# Shaping a nanobody against a DUF6917 protein

The target is a bacterial protein containing a DUF6917 domain. Its binding site spans a surface of beta strands, the neighbouring loops and a helical stretch near the C terminus.

Target sequence: MSIAPDKRTVTAVFVKRLRHVRHDRGMTLIPESTRCVRAGDLHELVTTDQTGLSAGSRVDRTGFLGFVEVTRAGVIEAGDVVALPEARVGRVVGFDDCHFPNHYNIIIESTALLTGDHPSVAVEGTVRFEPEAASGRGERP

Starting nanobody (VHH) sequence: QLQLVESGGGLVQAGGSMRLSCAASRNLEFYPMGWHRQAPGKQRELVAKILFEQTTYADSVKGRFTISRDNTKNTVYLQMNSLKVEDTAVYYCAAYGSLSNKLYWGQGTQVTVSS

All structures and binding effects here are computed rather than measured. Residues are numbered sequentially along each chain, without an antibody scheme. Each candidate is made from, and compared with, the incumbent, the best design so far.

## The CDR2 and CDR3 loops

Q: What happens when the binder's CDR2 takes the mutation Leu51His?

A: Computed binding goes down. Leu51 lightly brushes target Gly90, Glu109, Ser110 and Thr111. The candidate cannot be placed reliably, so its contacts are unknown, but a polar ring may fit this space less well than an aliphatic chain.

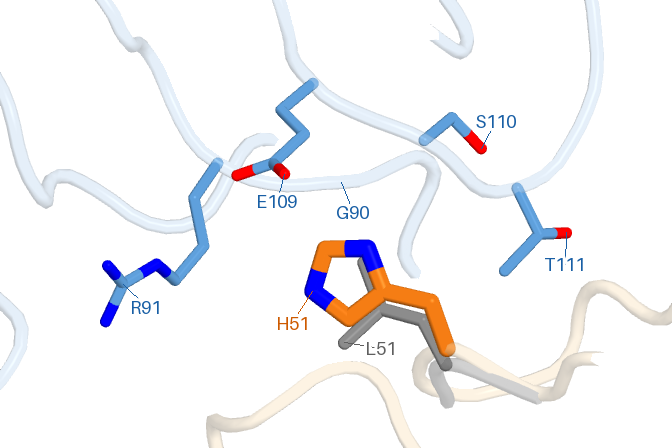
Leu51His laid onto the earlier pose, with the old side chain gray, the new one orange, and target Gly90, Glu109 and Thr111 among the residues in blue. In every panel, a dashed line is a polar contact in that particular model; the text goes by what most predictions agree on, which may be fewer bonds.

Q: How does Tyr96Asp, in CDR3, fare?

A: It is predicted to bind worse. Tyr96 rests against target Thr51, and no dependable complex emerges with aspartate. Plausibly, a short, charged side chain cannot replace the ring's packing surface.

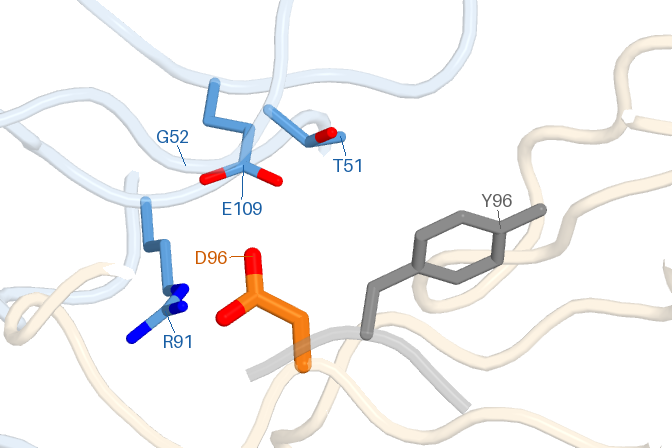
Tyr96Asp near target Thr51, Gly52, Arg91 and Glu109.

Q: And Gly97Val, one position along?

A: It is predicted to be tolerated, with about the same binding, so the incumbent stays. Gly97 grazes target Pro141, while valine finds no lasting partner. Binder Tyr31 loses its packing against target Glu139, and binder Ser98 its hydrogen bond to target Arg91, apparently at little net cost.

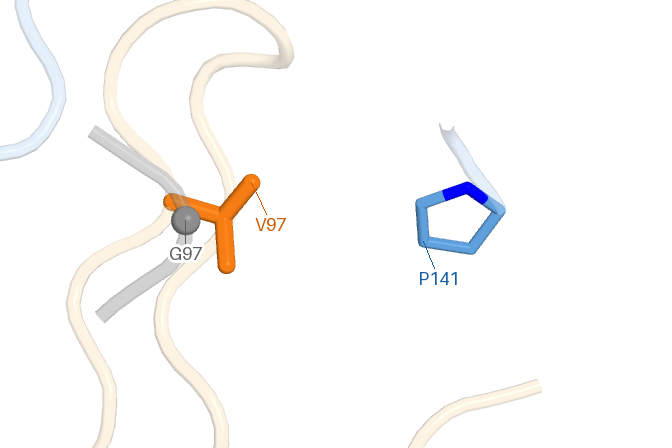
Gly97Val near target Pro141.

## CDR2 and its neighbouring loops

Q: What comes of combining Leu28Glu and Tyr31Phe in CDR1 with Phe52Tyr and Glu53Asp in CDR2?

A: This candidate is expected to be a weaker binder. In the incumbent, Leu28 and Tyr31 meet target Pro141, Phe52 covers target Val81, Arg88, Gly90 and Arg91, and Glu53 pairs with that same Arg88. Adding a hydroxyl or shortening an acid could disturb this fit, but the new geometry is uncertain and no mutation can be singled out.

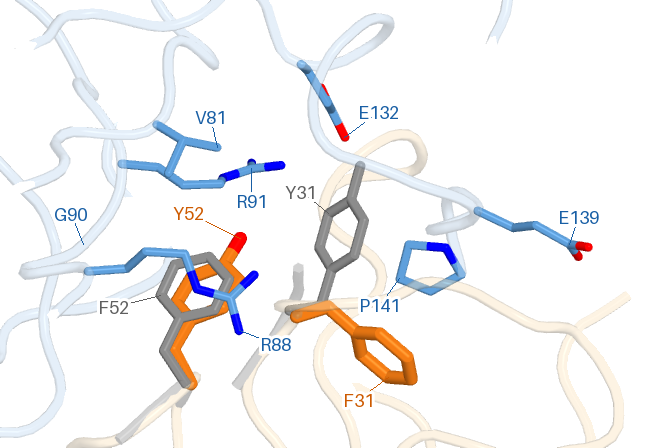
Phe52Tyr and Tyr31Phe laid onto the earlier pose, near target Val81, Arg88, Arg91 and Pro141.

Q: Back in CDR2, what does Leu51Trp do?

A: The calculation disfavors it and yields no trustworthy arrangement. Leucine's contacts around target Gly90 and Glu109 are faint, yet neither histidine nor tryptophan replaces it well. There may be little room for a ring here.

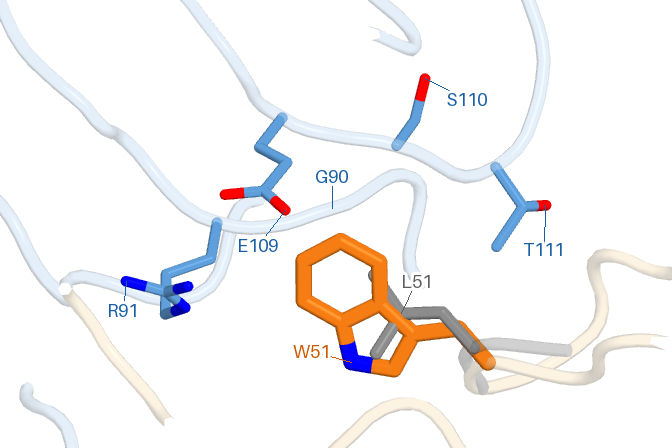
Leu51Trp beside target Gly90, Glu109 and Thr111.

Q: Suppose Glu53Gln removes a CDR2 charge while keeping the side chain's length?

A: The mutation is predicted to be damaging. Glu53 forms a salt bridge with target Arg88 and hydrogen-bonds to its backbone. Glutamine can make hydrogen bonds but not an ion pair, so lost attraction is a reasonable inference, although the candidate's placement is unresolved.

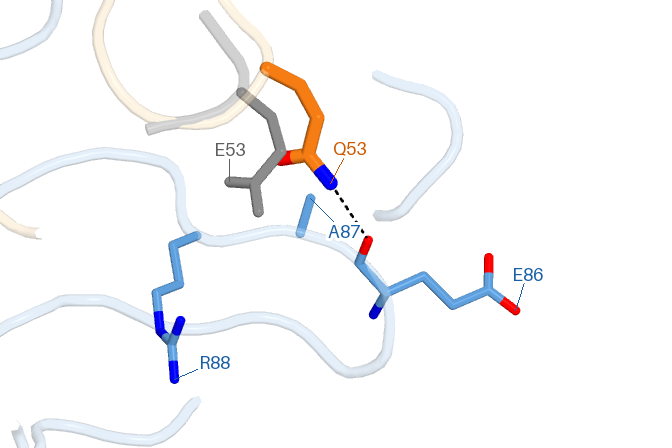
Glu53Gln near target Glu86, Ala87 and Arg88.

Q: What about Arg26Phe, Lys49Leu, Phe52Leu and Ser98Trp, spread across all three CDRs?

A: Together they lower computed binding. They remove side chains that hydrogen-bond to the target: Arg26 to the Arg140 backbone, and Ser98 to Arg91 and Glu109. They also replace Lys49, which leans on target Thr111, and the Phe52 ring. Hydrophobic replacements may suit the polar partners poorly, but no reliable structure shows which mutation matters.

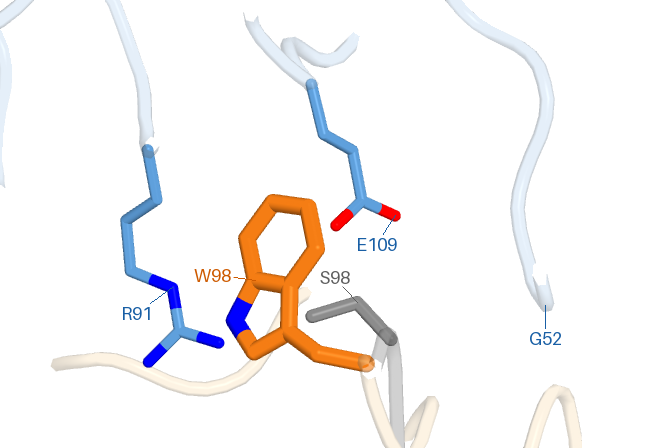
Ser98Trp laid onto the earlier pose, near target Gly52, Arg91 and Glu109.

## CDR1 and the target's tail

Q: How do Arg26His and Asn27Ser in CDR1 work alongside Phe52Tyr and Thr55Ser in CDR2?

A: The set is disfavored by the calculation. Arg26 and Asn27 hydrogen-bond to the target backbone at Arg140 and Glu139, respectively, and Thr55 skims target Thr111. The new contacts cannot be established. Phe52Tyr again appears in a losing combination, which raises suspicion without isolating its effect.

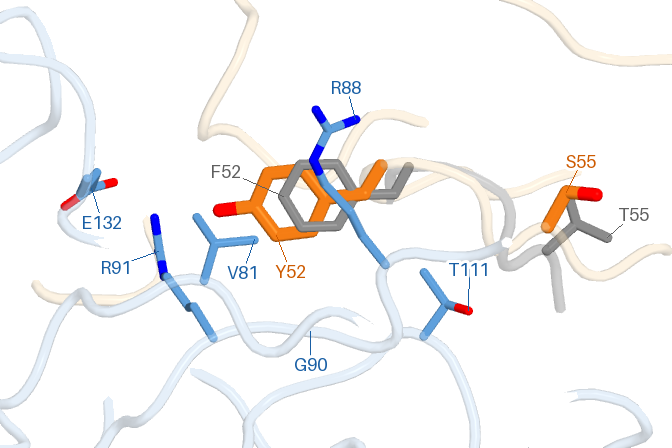
Phe52Tyr and Thr55Ser near target Val81, Arg88, Arg91 and Thr111.

Q: What follows from Leu28Ile and Glu29Asp in CDR1, Thr56Ser in CDR2 and Tyr96His in CDR3?

A: A weaker binder is expected, so the starting design remains the incumbent. Glu29 forms a salt bridge with target Arg88, while Thr56 both packs against and hydrogen-bonds to target Thr111. Smaller side chains here and at position 96 might make poorer contact, though the modelled complex is too uncertain to tell.

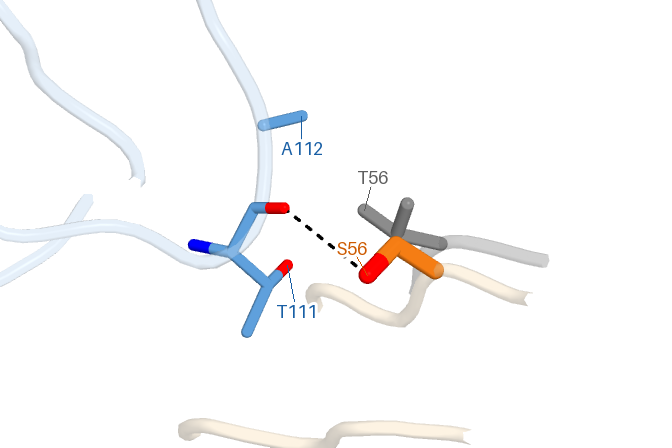
Thr56Ser beside target Thr111 and Ala112.

Q: What is the effect of Arg26Gly alone, in CDR1?

A: Computed binding goes up sharply, and this candidate becomes the incumbent. The arginine's hydrogen bond to the target Arg140 backbone disappears, and glycine makes no persistent contact. Binder Leu2 and Leu28 leave target Pro141, and binder Tyr31 leaves target Arg91. Meanwhile, binder Ser98 gains hydrogen bonds to the backbone of target Gly52 and Leu53, and packs against the latter. Glycine's flexibility may loosen CDR1 from the tail and let the binder settle more favorably against the target's body.

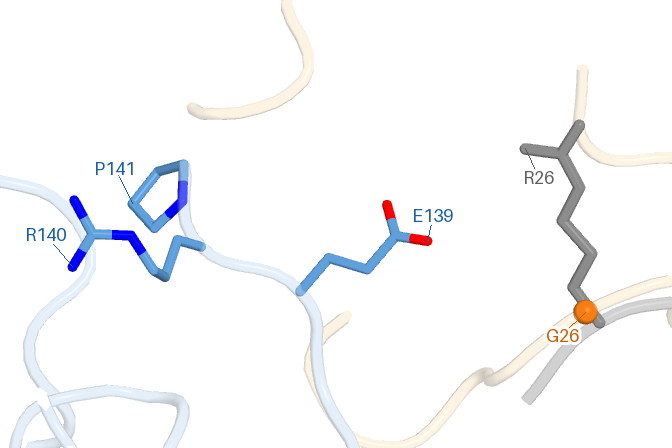
Arg26Gly near target Glu139, Arg140 and Pro141.

## CDR2 against the target's strands

Q: With Gly26 carried forward, how does Leu51Arg fare?

A: It is predicted to bind far worse, with no credible bound arrangement. Leu51 lies close to target Glu109, but a nearby acid does not guarantee a salt bridge. Along with histidine and tryptophan, arginine points to a spot that resists added bulk or polarity.

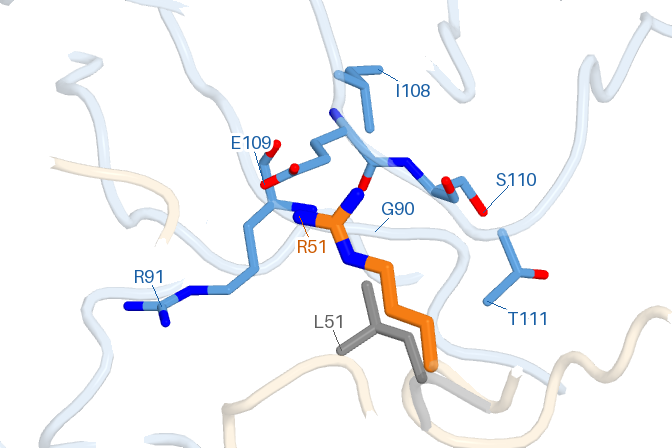
Leu51Arg laid onto the earlier pose, near target Gly90, Arg91, Glu109 and Thr111.

Q: What happens with Asn27Asp and Phe30Asn in CDR1, Gln54Thr in CDR2 and Leu99Tyr in CDR3?

A: The combination is predicted to be severely damaging. In the incumbent, Phe30 lies against target Val81, Arg91, Glu132, Ser135 and Gly136, and Leu99 against target Ala78, Gly79, Arg91 and Val93. Gln54 contacts the patch around target Val89, while Asn27 only brushes target Arg137. Losing the Phe30 ring or enlarging Leu99 could spoil extensive packing, but the candidate cannot be positioned with confidence and the effects cannot be separated.

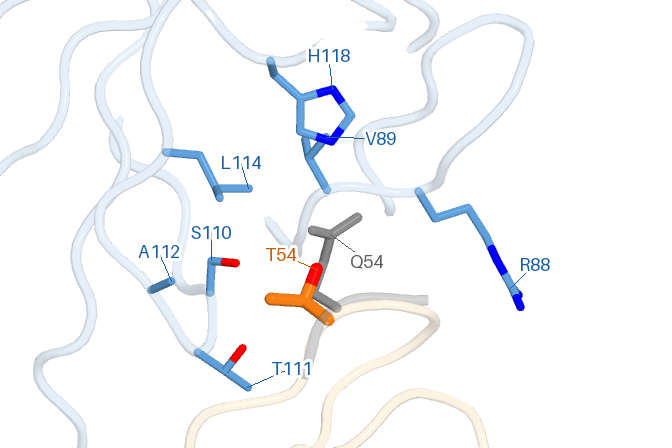
Gln54Thr near target Arg88, Val89, Thr111 and Leu114.

Q: And Gln54Val on its own?

A: It is predicted to be advantageous, and Val54 joins Gly26 in the incumbent. Valine keeps glutamine's packing against target Val89, Thr111 and Leu114. The hydrogen bond to the target Arg88 backbone goes, and valine's own backbone bonds to Thr111. A compact nonpolar side chain probably suits this largely hydrophobic patch. The gain comes even though binder Glu53 loses its salt bridge to target Arg88 and binder Thr56 loses some of its contact with target Thr111.

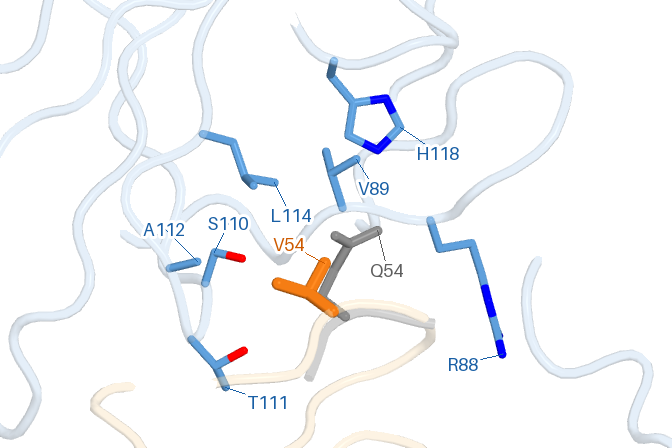
Gln54Val near target Arg88, Val89, Thr111 and Leu114.

## The loops around the target's strands and helix

Q: What results from Leu28Val and Pro32Ile in CDR1, Thr56Asn in CDR2 and Gly97Lys in CDR3?

A: The candidate is expected to be a stronger binder, and all four mutations are carried forward. Ile32 packs against target Glu109 and Thr111, which proline scarcely reaches. Asn56 keeps the hydrogen bond to the Thr111 backbone and adds packing there. Lys97 forms a salt bridge with target Glu132, though it also approaches the positive charge of target Arg91. Val28, like the leucine, has no stable partner. Elsewhere, binder Tyr96 gains a hydrogen bond to the target Gly52 backbone, and binder Phe30 stops packing against Arg91. The added packing and ion pair may both help, but their shares are unknown.

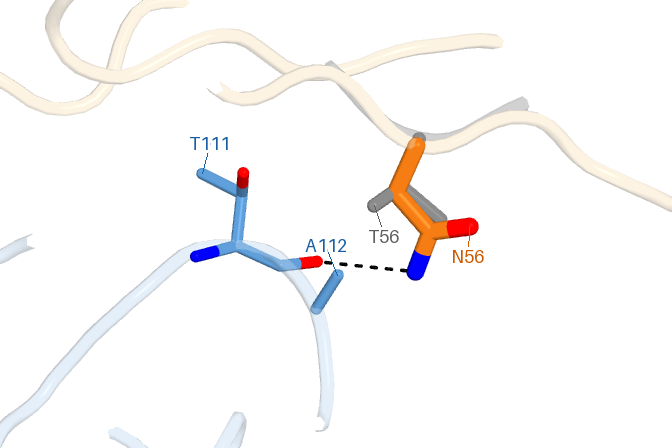
Thr56Asn beside target Thr111 and Ala112.

Q: How about Glu29Ser and Phe30Arg in CDR1, with Tyr96Gly and Asn101Thr in CDR3?

A: Computed binding goes down steeply. Ser29 loses the glutamate's links to target Arg88 and Arg137. Arg30 gives up the ring's packing around target Val81 and the helix, and instead lies against the like-charged target Arg91. Gly96 loses contact with target Thr51 and Gly52, and binder Lys97 loses its salt bridge. These losses presumably outweigh the gains, which include Thr101 packing against target Gly52 and the return of binder Glu53's salt bridge.

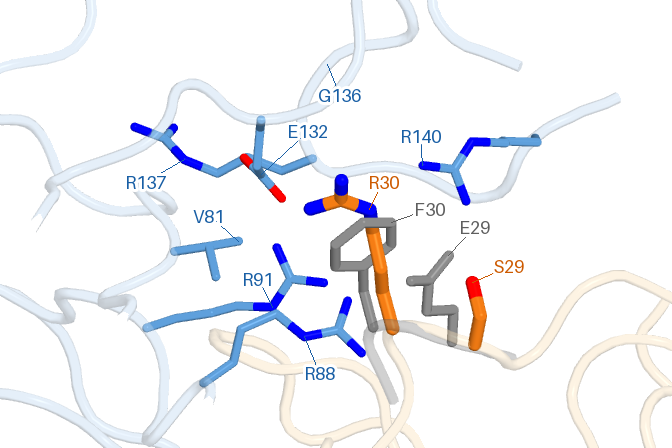
Phe30Arg and Glu29Ser near target Val81, Arg88, Arg91 and Glu132.

Q: What does adding a hydroxyl in CDR1, with Phe30Tyr, do?

A: Computed binding is essentially unchanged, and the incumbent keeps Phe30. Tyrosine still packs against target Val81 and Glu132 and adds a hydrogen bond to the target Ala133 backbone, but gives up contacts with target Ser135, Gly136 and Arg91. Binder Glu53 and Ser98 regain links to target Arg88 and Arg91, respectively. The exchanges seem to balance.

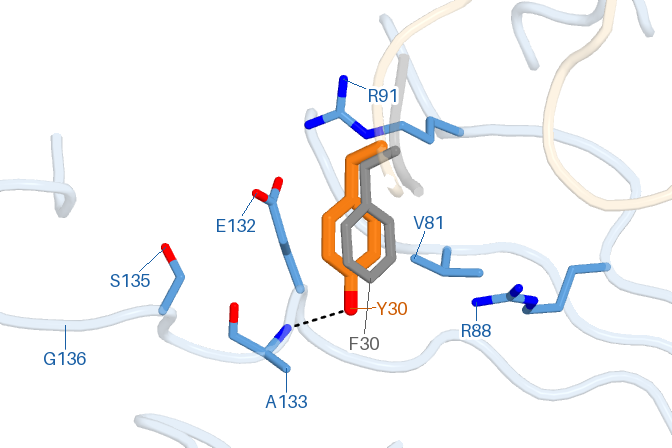
Phe30Tyr near target Val81, Glu132, Ala133 and Ser135.

## The whole interface

The best design carries Arg26Gly, Leu28Val, Pro32Ile, Gln54Val, Thr56Asn and Gly97Lys. It is predicted to bind far better than the start, through a confidently modelled interface.

Final sequence: QLQLVESGGGLVQAGGSMRLSCAASGNVEFYIMGWHRQAPGKQRELVAKILFEVTNYADSVKGRFTISRDNTKNTVYLQMNSLKVEDTAVYYCAAYKSLSNKLYWGQGTQVTVSS

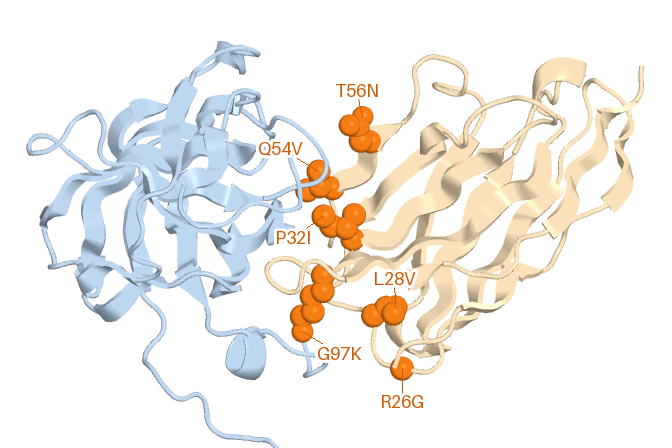
The final complex, with the target pale blue, the binder pale orange and the side chains that differ from the start as orange spheres.

The predictions favor aromatic rings at binder positions 30 and 52, around target Val81, and at 96, against target Thr51. Aliphatic side chains complete the packing: Val54 against target Val89 and Leu114, and Leu99 against target Ala78 and Val93. Among polar residues, the favored design keeps Glu29 and Glu53 beside target Arg88, and Ser98 hydrogen-bonded to target Glu109. Several of these preferences rest only on modelled contacts and combined mutations.

The clearest predicted gains come from glycine at position 26 and valine at 54, each tested alone. Ile32 and Asn56 around target Thr111, and Lys97 facing target Glu132, are supported only as part of a group.

The calculations argue against bulky or polar replacements for Leu51, against neutralizing Glu53 and against aspartate at position 96. Combinations that strip the ring from position 30 are strongly disfavored, whereas tyrosine there is predicted to be tolerated.